Researcher: What surface does this nanobody cover? Its target is a colicin immunity protein from Burkholderiales, possibly a single domain of it.

Target sequence: MEIDIQRRYDSSDDFFSVGGSVVMKLSVDAAIAVCARATQWGLVITRIEGGIWHFPGFEARVDCIWDGIDPPVDVGAAEKNNQAAAEFIRSESDVHDVFVVTAPQLTG

Starting nanobody: QLQLVESGGGLVQAGGSMRLSCAASRNIDDLNVGWHRQAPGKQRELVAKIHKSLTYYADSVKGRFTISRDNTKNTVYLQMNSLKVEDTAVYYCAAFLNDEPKLYWGQGTQVTVSS

Folding the sequences together gives this model.
């Protein structure tokens, strides 16, 4: 599956189908779902970068950057971290409508 | 839990300067901390934000406002220079806390710029 760099994806299923991607732009709801489901996929969210969507491009915003814990981590720590990542996106969603999520394997 | 206490607001003449402080009840070194403002009849807007070494400024305040942090005092500052009547607003400090994840807000401090 090739990632369309000019597309904002609306489903977390696209993110998981490619094993995660640092170039996949996600809508608010898709990004929240990625964070909420990441632990069951064995992933930990290490970084979120948000911005404003200007089709066909993405205005990255330095005011919308979040850093999580780094692997290796246990499942409990990953779940707590990934819930915080989802909440960060919710807190930013009034202004920011596109997100890129970095989610390595929690085992490292 | 995180408590944020703003101070430093008041009345100032256009062209003047003022410094706002946001004192935190715990260490804020790695947190996203921002200053927001809300003028009467307008939506609240982000004015400046600091996260680690990164700073952000709204276009309306670039070159006039400076956000900074003193980690020894758990305090974030907003230095406001060349103030304009349009800067009149309630200024709020906000921070996102990872271990109890939500956005925490201070009570706000009024800044009034008179012509």
């Amino acid at each position: 599956m090739e990632i369309d760099i000019q597309r904002r994806y609306d489903s977390s299923d696209d993110f998981f189908s490619v094993g995660g991607s640092v170039v996949m732009k996600l809508s608010v709801d898709a990004a929240i779902a990625v964070c909420a489901r990441a632990t069951q996929w064995g992933l930990v969210i290490t970084r979120i970068e948000g911005g404003i969507w200007h089709f066909p491009g993405f205005e990255a915003r330095v005011d919308c950057i979040w850093d999580g814990i780094d692997p290796p981590v246990d499942v409990g720590a990953a779940e707590k971290n990934n819930q915080a990542a989802a909440e960060f996106i919710r807190s930013e969603s009034d202004v920011h409508d596109v997100f890129v999520v970095t989610a390595p394997q929690l085992t490292g | 839990q995180l408590q944020l206490v703003e101070s430093g607001g008041g009345l100032v003449q256009a062209g003047g300067s003022m410094r706002l402080s946001c004192a935190a009840s715990r260490n804020i070194d790695d947190l996203n901390v921002g200053w927001h403002r809300q003028a009467p009849g307008k939506q609240r807007e982000l004015v400046a934000k600091i996260h680690k070494s990164l700073t952000y400024y709204a276009d309306s305040v670039k070159g006039r406002f400076t956000i900074s942090r003193d980690n020894t005092k758990n305090t974030v500052y907003l230095q406001m220079n060349s103030l304009k009547v349009e800067d009149t607003a309630v200024y709020y400090c906000a921070a996102f806390l990872n271990d109890e994840p939500k956005l925490y807000w201070g009570q706000g401090t009024q800044v009034t710029v008179s012509s």

Modeller: It covers a target loop (R61, V62, D63), the adjoining strand (I65, W66, D67) and a helical face running from A84 to E92. All structures and binding outcomes here are computed, not measured. Numbering is sequential along each chain, without an antibody scheme.

Researcher: Mutations are always in the binder. What about H51->R with N98->V?

Modeller: H51, in CDR2, rests against target I65 and hydrogen-bonds to D67, while N98, in CDR3, contacts and hydrogen-bonds to target W66. The variant is far less likely to bind, by the model. No reliable pose emerges, and either mutation could be responsible.

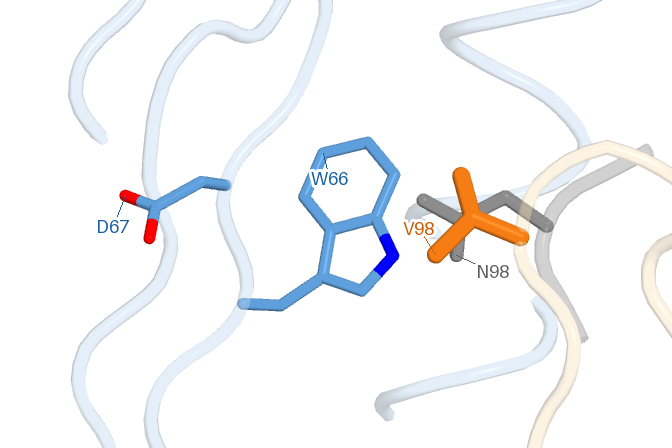
N98->V near target W66 and D67, with the old side chain gray, the new one orange and target residues blue. In every panel, a dashed line is a polar contact in that particular model; only those that persist from model to model count as bonds in the text.

Researcher: And D30->Y with H51->S?

Modeller: D30, in CDR1, has no steady contact, whereas H51 meets the target strand. The predicted loss is large. The binder cannot be placed with confidence, and the shared change at position 51 raises a suspicion that histidine matters.

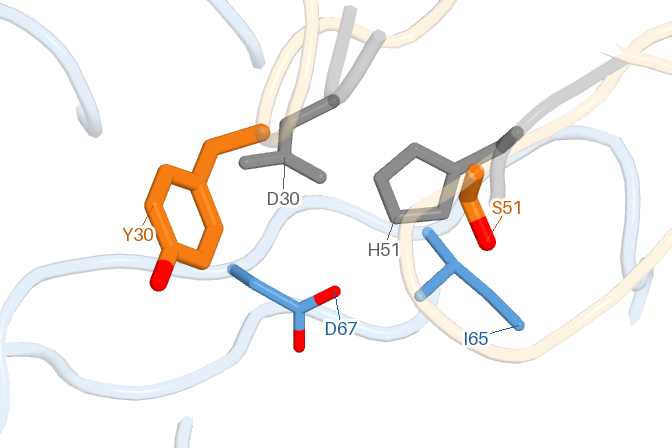
H51->S and D30->Y, with target I65 and D67.

Researcher: What happens with L31->A and Y56->F?

Modeller: L31, in CDR1, makes no lasting contact. Y56, in CDR2, lies along target R61, V62 and D63 and hydrogen-bonds to R61. This variant comes out ahead in the prediction, and both mutations carry forward. A31 has no steady contact either, and F56 keeps only target D63. Elsewhere, binder L54 now meets target I65, and binder N98 bonds to the backbone of target D67, so the loops may settle differently.

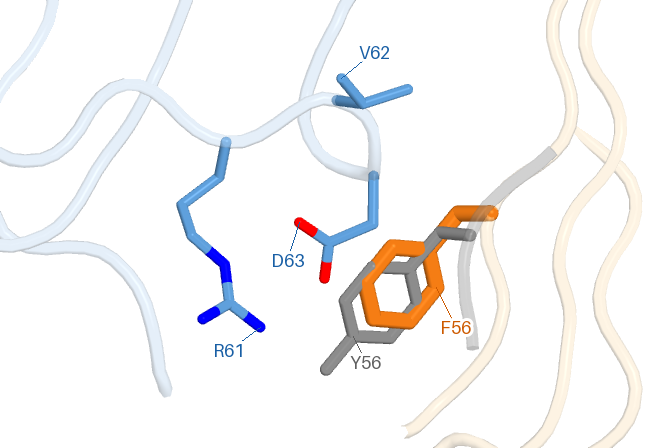
Y56->F beside target R61, V62 and D63.

Researcher: From there, K49->V with T55->H?

Modeller: Both are in CDR2. K49 lies against target D63, hydrogen-bonds to its backbone and forms a salt bridge with E92; T55 only grazes target V62. The prediction puts this far behind the best design so far, with no dependable pose. Valine can make neither polar link, a plausible cause, though H55 may contribute.

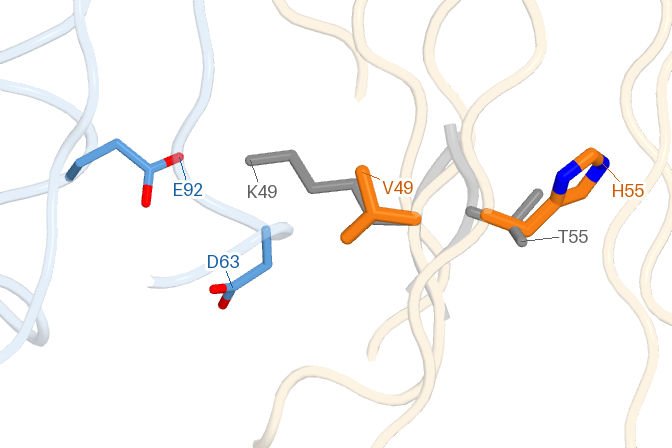
K49->V and T55->H overlaid on the earlier pose, with target D63 and E92.

Researcher: How about H51->S with T55->I?

Modeller: H51 engages target I65 and D67, and T55 skims target V62. The pair brings a predicted loss. S51 only brushes target I65, and I55 stays marginal. Binder S53 picks up a hydrogen bond to target D67, while N98 loses its bond to that residue's backbone. Serine may be too small to stand in for the ring.

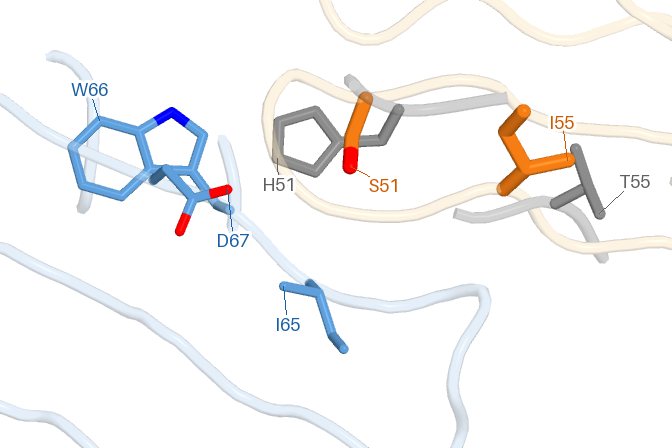
H51->S and T55->I, with target I65, W66 and D67.

Researcher: And H51->S alone?

Modeller: Replacing just that strand-contacting histidine also comes out behind in the prediction. S51 hardly reaches target I65 and D67, although binder S53 bonds to D67 and binder L54 gains target V62. The neighbours apparently cannot make up for the histidine.

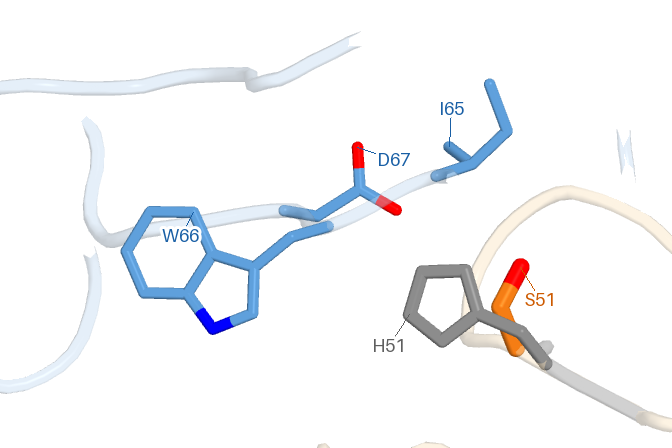
H51->S beside target I65, W66 and D67.

Researcher: What of L54->Q with D99->N?

Modeller: L54, in CDR2, sits against target I65, and D99, in CDR3, lightly touches target K80. By the model, binding is much less likely. There is no trustworthy pose, but weakening the hydrophobic contact with I65 is one possible cause.

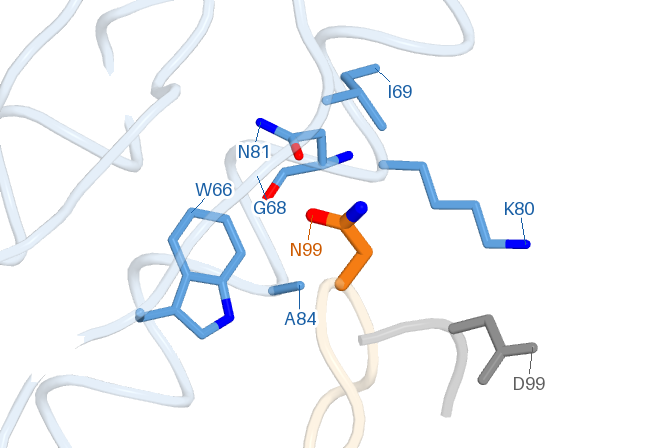
D99->N overlaid on the earlier pose, near target W66, K80, N81 and A84.

Researcher: Suppose H51->Y comes with K52->H.

Modeller: H51 touches target I65 and bonds to D67, with which its CDR2 neighbour K52 forms a salt bridge. The result is a large predicted loss. Y51 contacts both target residues and bonds to D67's side chain and backbone, and binder F56 gains target R61. However, H52 has no steady contact and binder L54 leaves I65. Those losses probably outweigh the new bonds.

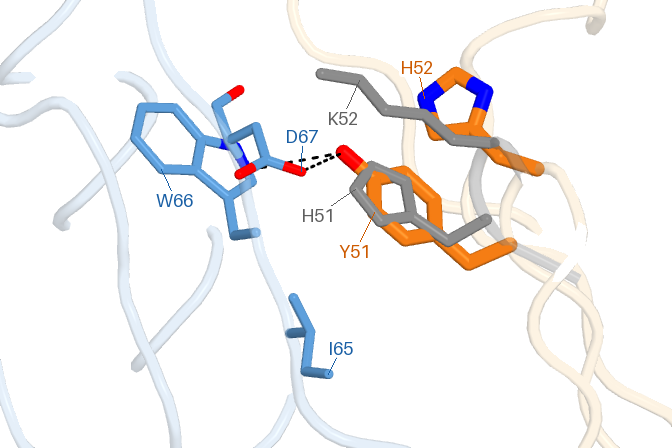
H51->Y and K52->H, with target I65, W66 and D67.

Researcher: What about K49->H with N98->T?

Modeller: K49 links target D63 and E92, while N98 bonds to target W66 and the D67 backbone. This variant falls far behind in the prediction and has no reliable pose. Both replacements may lack the reach for those bonds, but their effects cannot be separated.

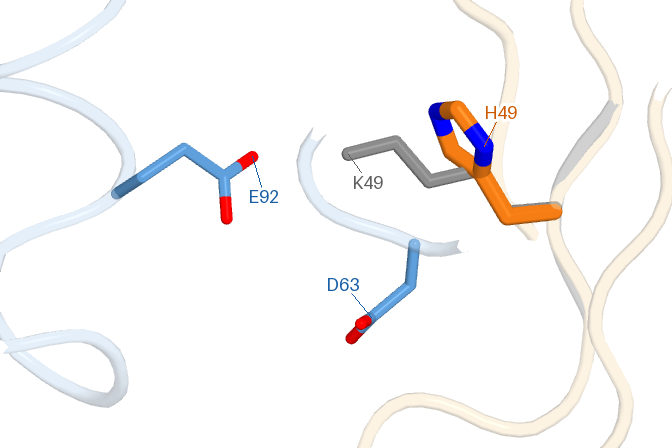
K49->H overlaid on the earlier pose, with target D63 and E92.

Researcher: And F56->Y, restoring the tyrosine?

Modeller: F56 leans on target D63. The prediction is essentially level, so F56 stays. Y56 hydrogen-bonds to target R61 and touches V62 and D63, yet its hydroxyl seems dispensable. That points to L31->A as the source of the earlier gain, presumably by an indirect effect.

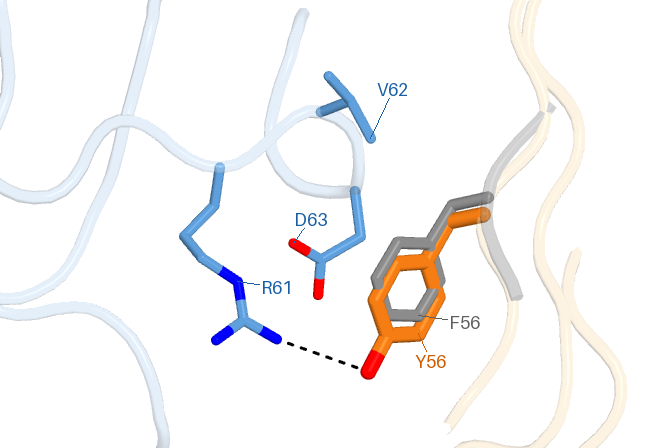
F56->Y beside target R61, V62 and D63.

Researcher: What does L54->S do?

Modeller: L54 covers target I65. With serine, the binder is far less likely to bind, by the model. S54 makes no steady contact, suggesting that this position needs enough nonpolar length to reach the isoleucine.

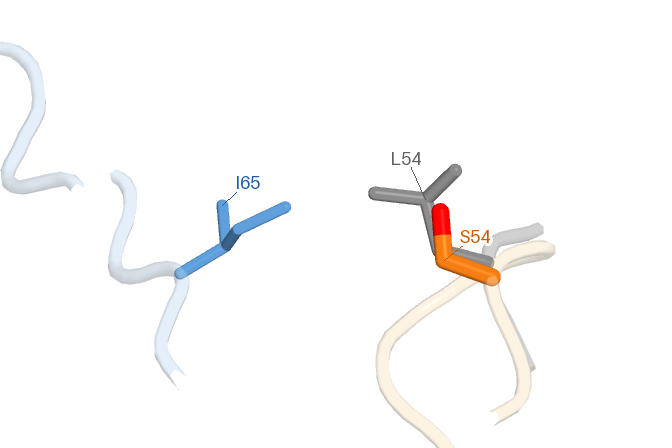
L54->S beside target I65.

Researcher: How does F56->I with L103->K fare?

Modeller: F56 contacts target D63, and L103, in CDR3, grazes target S91. There is a large predicted loss, with no convincing pose. Position 56 may need a flat aromatic ring, though the new lysine could also be at fault.

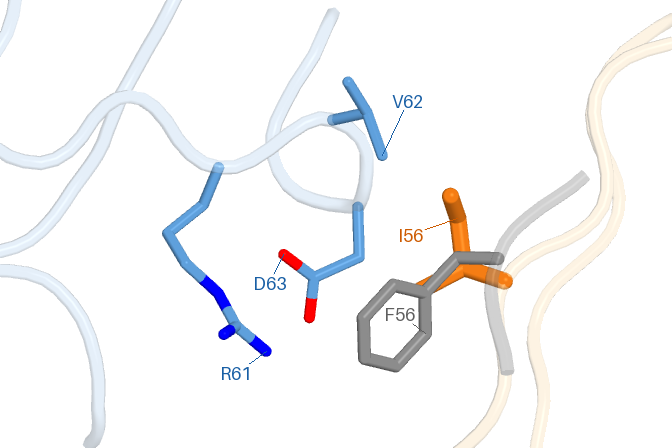
F56->I near target R61, V62 and D63.

Researcher: And H51->T with L54->R?

Modeller: Both original residues touch target I65, and H51 also bonds to D67. The variant comes out far behind in the prediction and cannot be placed reliably. Losing histidine is a reasonable suspect, given H51->S, but this pair does not isolate it.

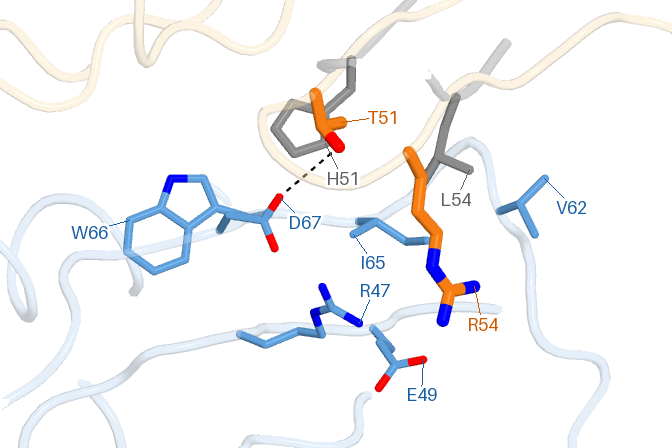
H51->T and L54->R, with target R47, V62, I65 and D67.

Researcher: What about L54->R with T55->I?

Modeller: L54 rests on target I65, and T55 just reaches V62. This is a predicted gain, and both mutations join the best design so far. R54 lies across target V62 and I65 and forms a salt bridge with D67, despite the like charge of target R47 nearby. I55 still only grazes V62. Binder H51 trades its I65 packing and D67 hydrogen bond for a bond to the I65 backbone. Arginine plausibly keeps leucine's nonpolar reach while adding a complementary charge, although I55 may share the credit.

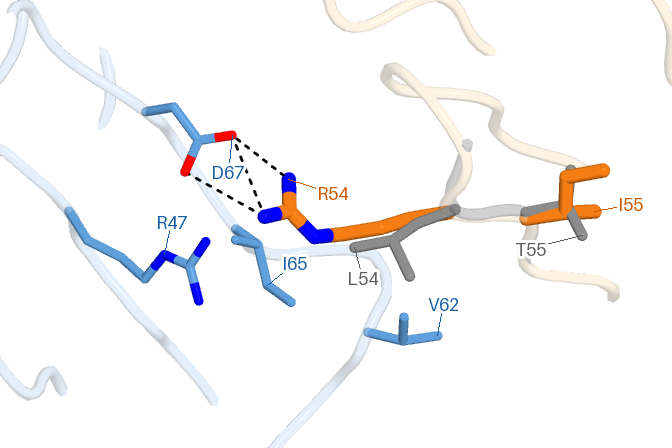
L54->R and T55->I, with target R47, V62, I65 and D67.

Researcher: On that background, P101->A?

Modeller: P101, in CDR3, sits against A84 and E87 of the target helix. The variant is more likely to bind, by the model, and A101 is kept. It touches the same residues, so contacts do not explain the gain. Removing proline's backbone constraint may let the loop fit more easily.

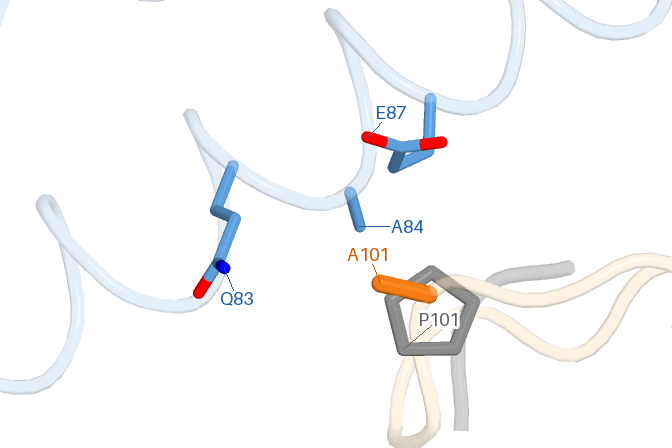
P101->A beside target Q83, A84 and E87.

Researcher: What about R54->H with L103->R?

Modeller: R54 spans target V62, I65 and D67, and L103 now rests on target S91. The predicted loss is large. H54 touches target I65 and hydrogen-bonds to R47 and D67, while R103 bonds to target S91 and pairs with E92. Binder H51 moves its backbone bond from target I65 to D67 and gains W66. Neither position 52 nor 54 now forms a salt bridge with target D67, which may cost more than the new contacts return.

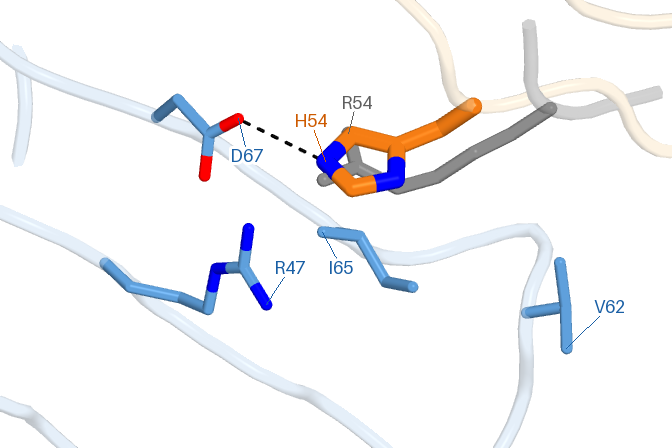
R54->H among target R47, V62, I65 and D67.

Researcher: And H51->R with F96->M?

Modeller: H51 bonds to the target I65 backbone and touches D67. F96, in CDR3, nestles against target W66, E87 and F88. Binding becomes far less likely, by the model, and no pose is dependable. Flexible side chains may replace these rings poorly, though neither mutation is isolated.

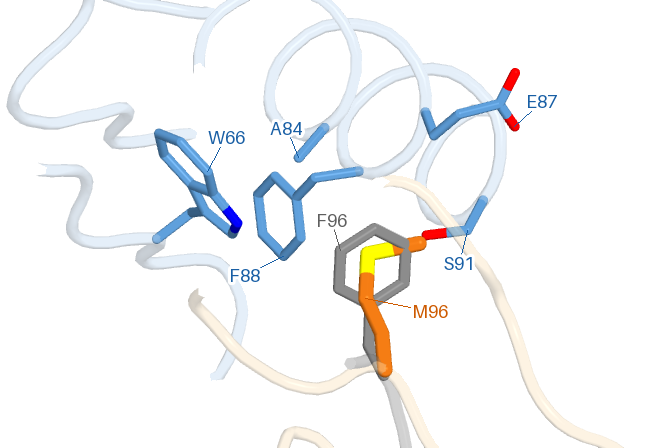
F96->M near target W66, E87 and F88.

Researcher: What does N98->L give?

Modeller: N98 lies against target W66 and hydrogen-bonds to it and to the D67 backbone. This mutation alone comes out far behind in the prediction, without a reliable pose. Leucine is similar in size but has no amide, so the hydrogen bonds probably matter.

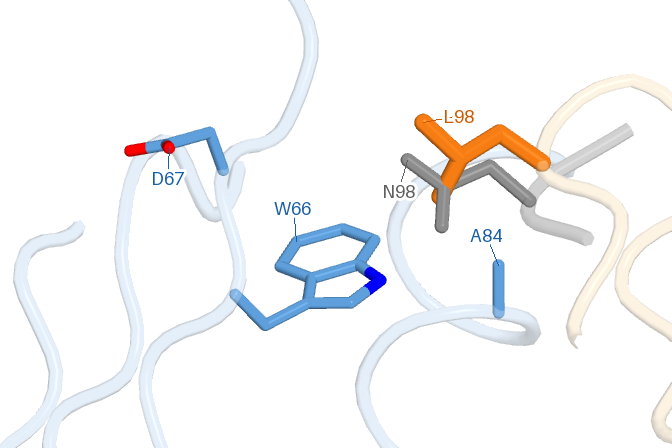
N98->L near target W66, D67 and A84.

Researcher: And F96->D with A101->R?

Modeller: F96 sits between target W66 and the helix, and A101 meets target A84 and E87. The pair gives a large predicted loss and no credible pose. Aspartate would put a negative charge beside aromatic rings and E87, and arginine may crowd the helix; either could be responsible.

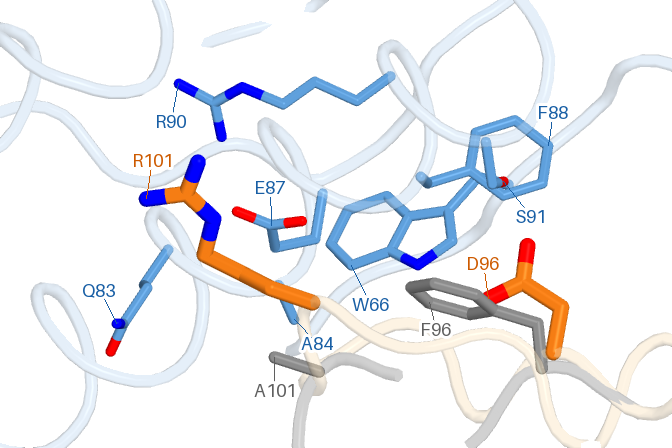
F96->D and A101->R overlaid on the earlier pose, with target W66, A84, E87 and F88.

Researcher: Which design is best overall?

Modeller: The one carrying L31->A, L54->R, T55->I, Y56->F and P101->A. It comes out far ahead of the start in the prediction, with a confidently modelled interface.

Its sequence: QLQLVESGGGLVQAGGSMRLSCAASRNIDDANVGWHRQAPGKQRELVAKIHKSRIFYADSVKGRFTISRDNTKNTVYLQMNSLKVEDTAVYYCAAFLNDEAKLYWGQGTQVTVSS

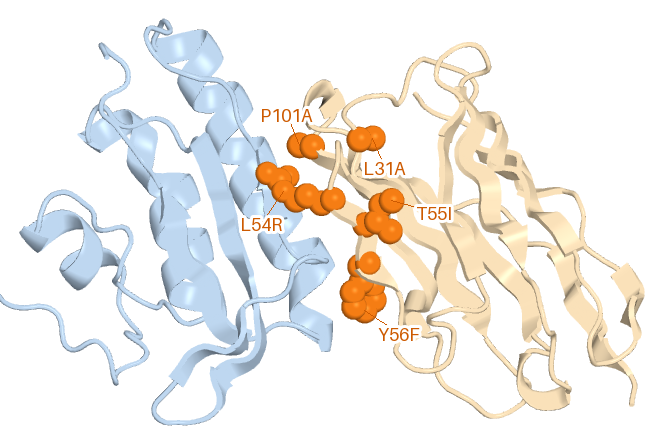
The final complex, with the target pale blue, the binder pale orange and side chains that differ from the start as orange spheres.

Researcher: So what does this target want from a binder?

Modeller: The predictions favor positive side chains facing its acidic residues: binder K49 at target D63 and E92, and binder K52 and R54 at target D67. Position 54 also seems to need the length to cover target I65. The target strand's backbone takes hydrogen bonds from binder N32, H51 and N98, with single mutations supporting histidine at 51 and asparagine at 98.

Around that polar core, binder F96 meets target W66 and F88, while framework L46 and either phenylalanine or tyrosine at 56 cover target D63. Alanine is favored at binder positions 31 and 101.

The predictions argue against serine at 51 or 54 and leucine at 98. Replacing K49, K52 or F96 also looks risky, though that evidence comes only from paired mutations. Avoid trading the salt bridges to target D67 for extra hydrogen bonds, since the variants that do so are far less likely to bind, by the model.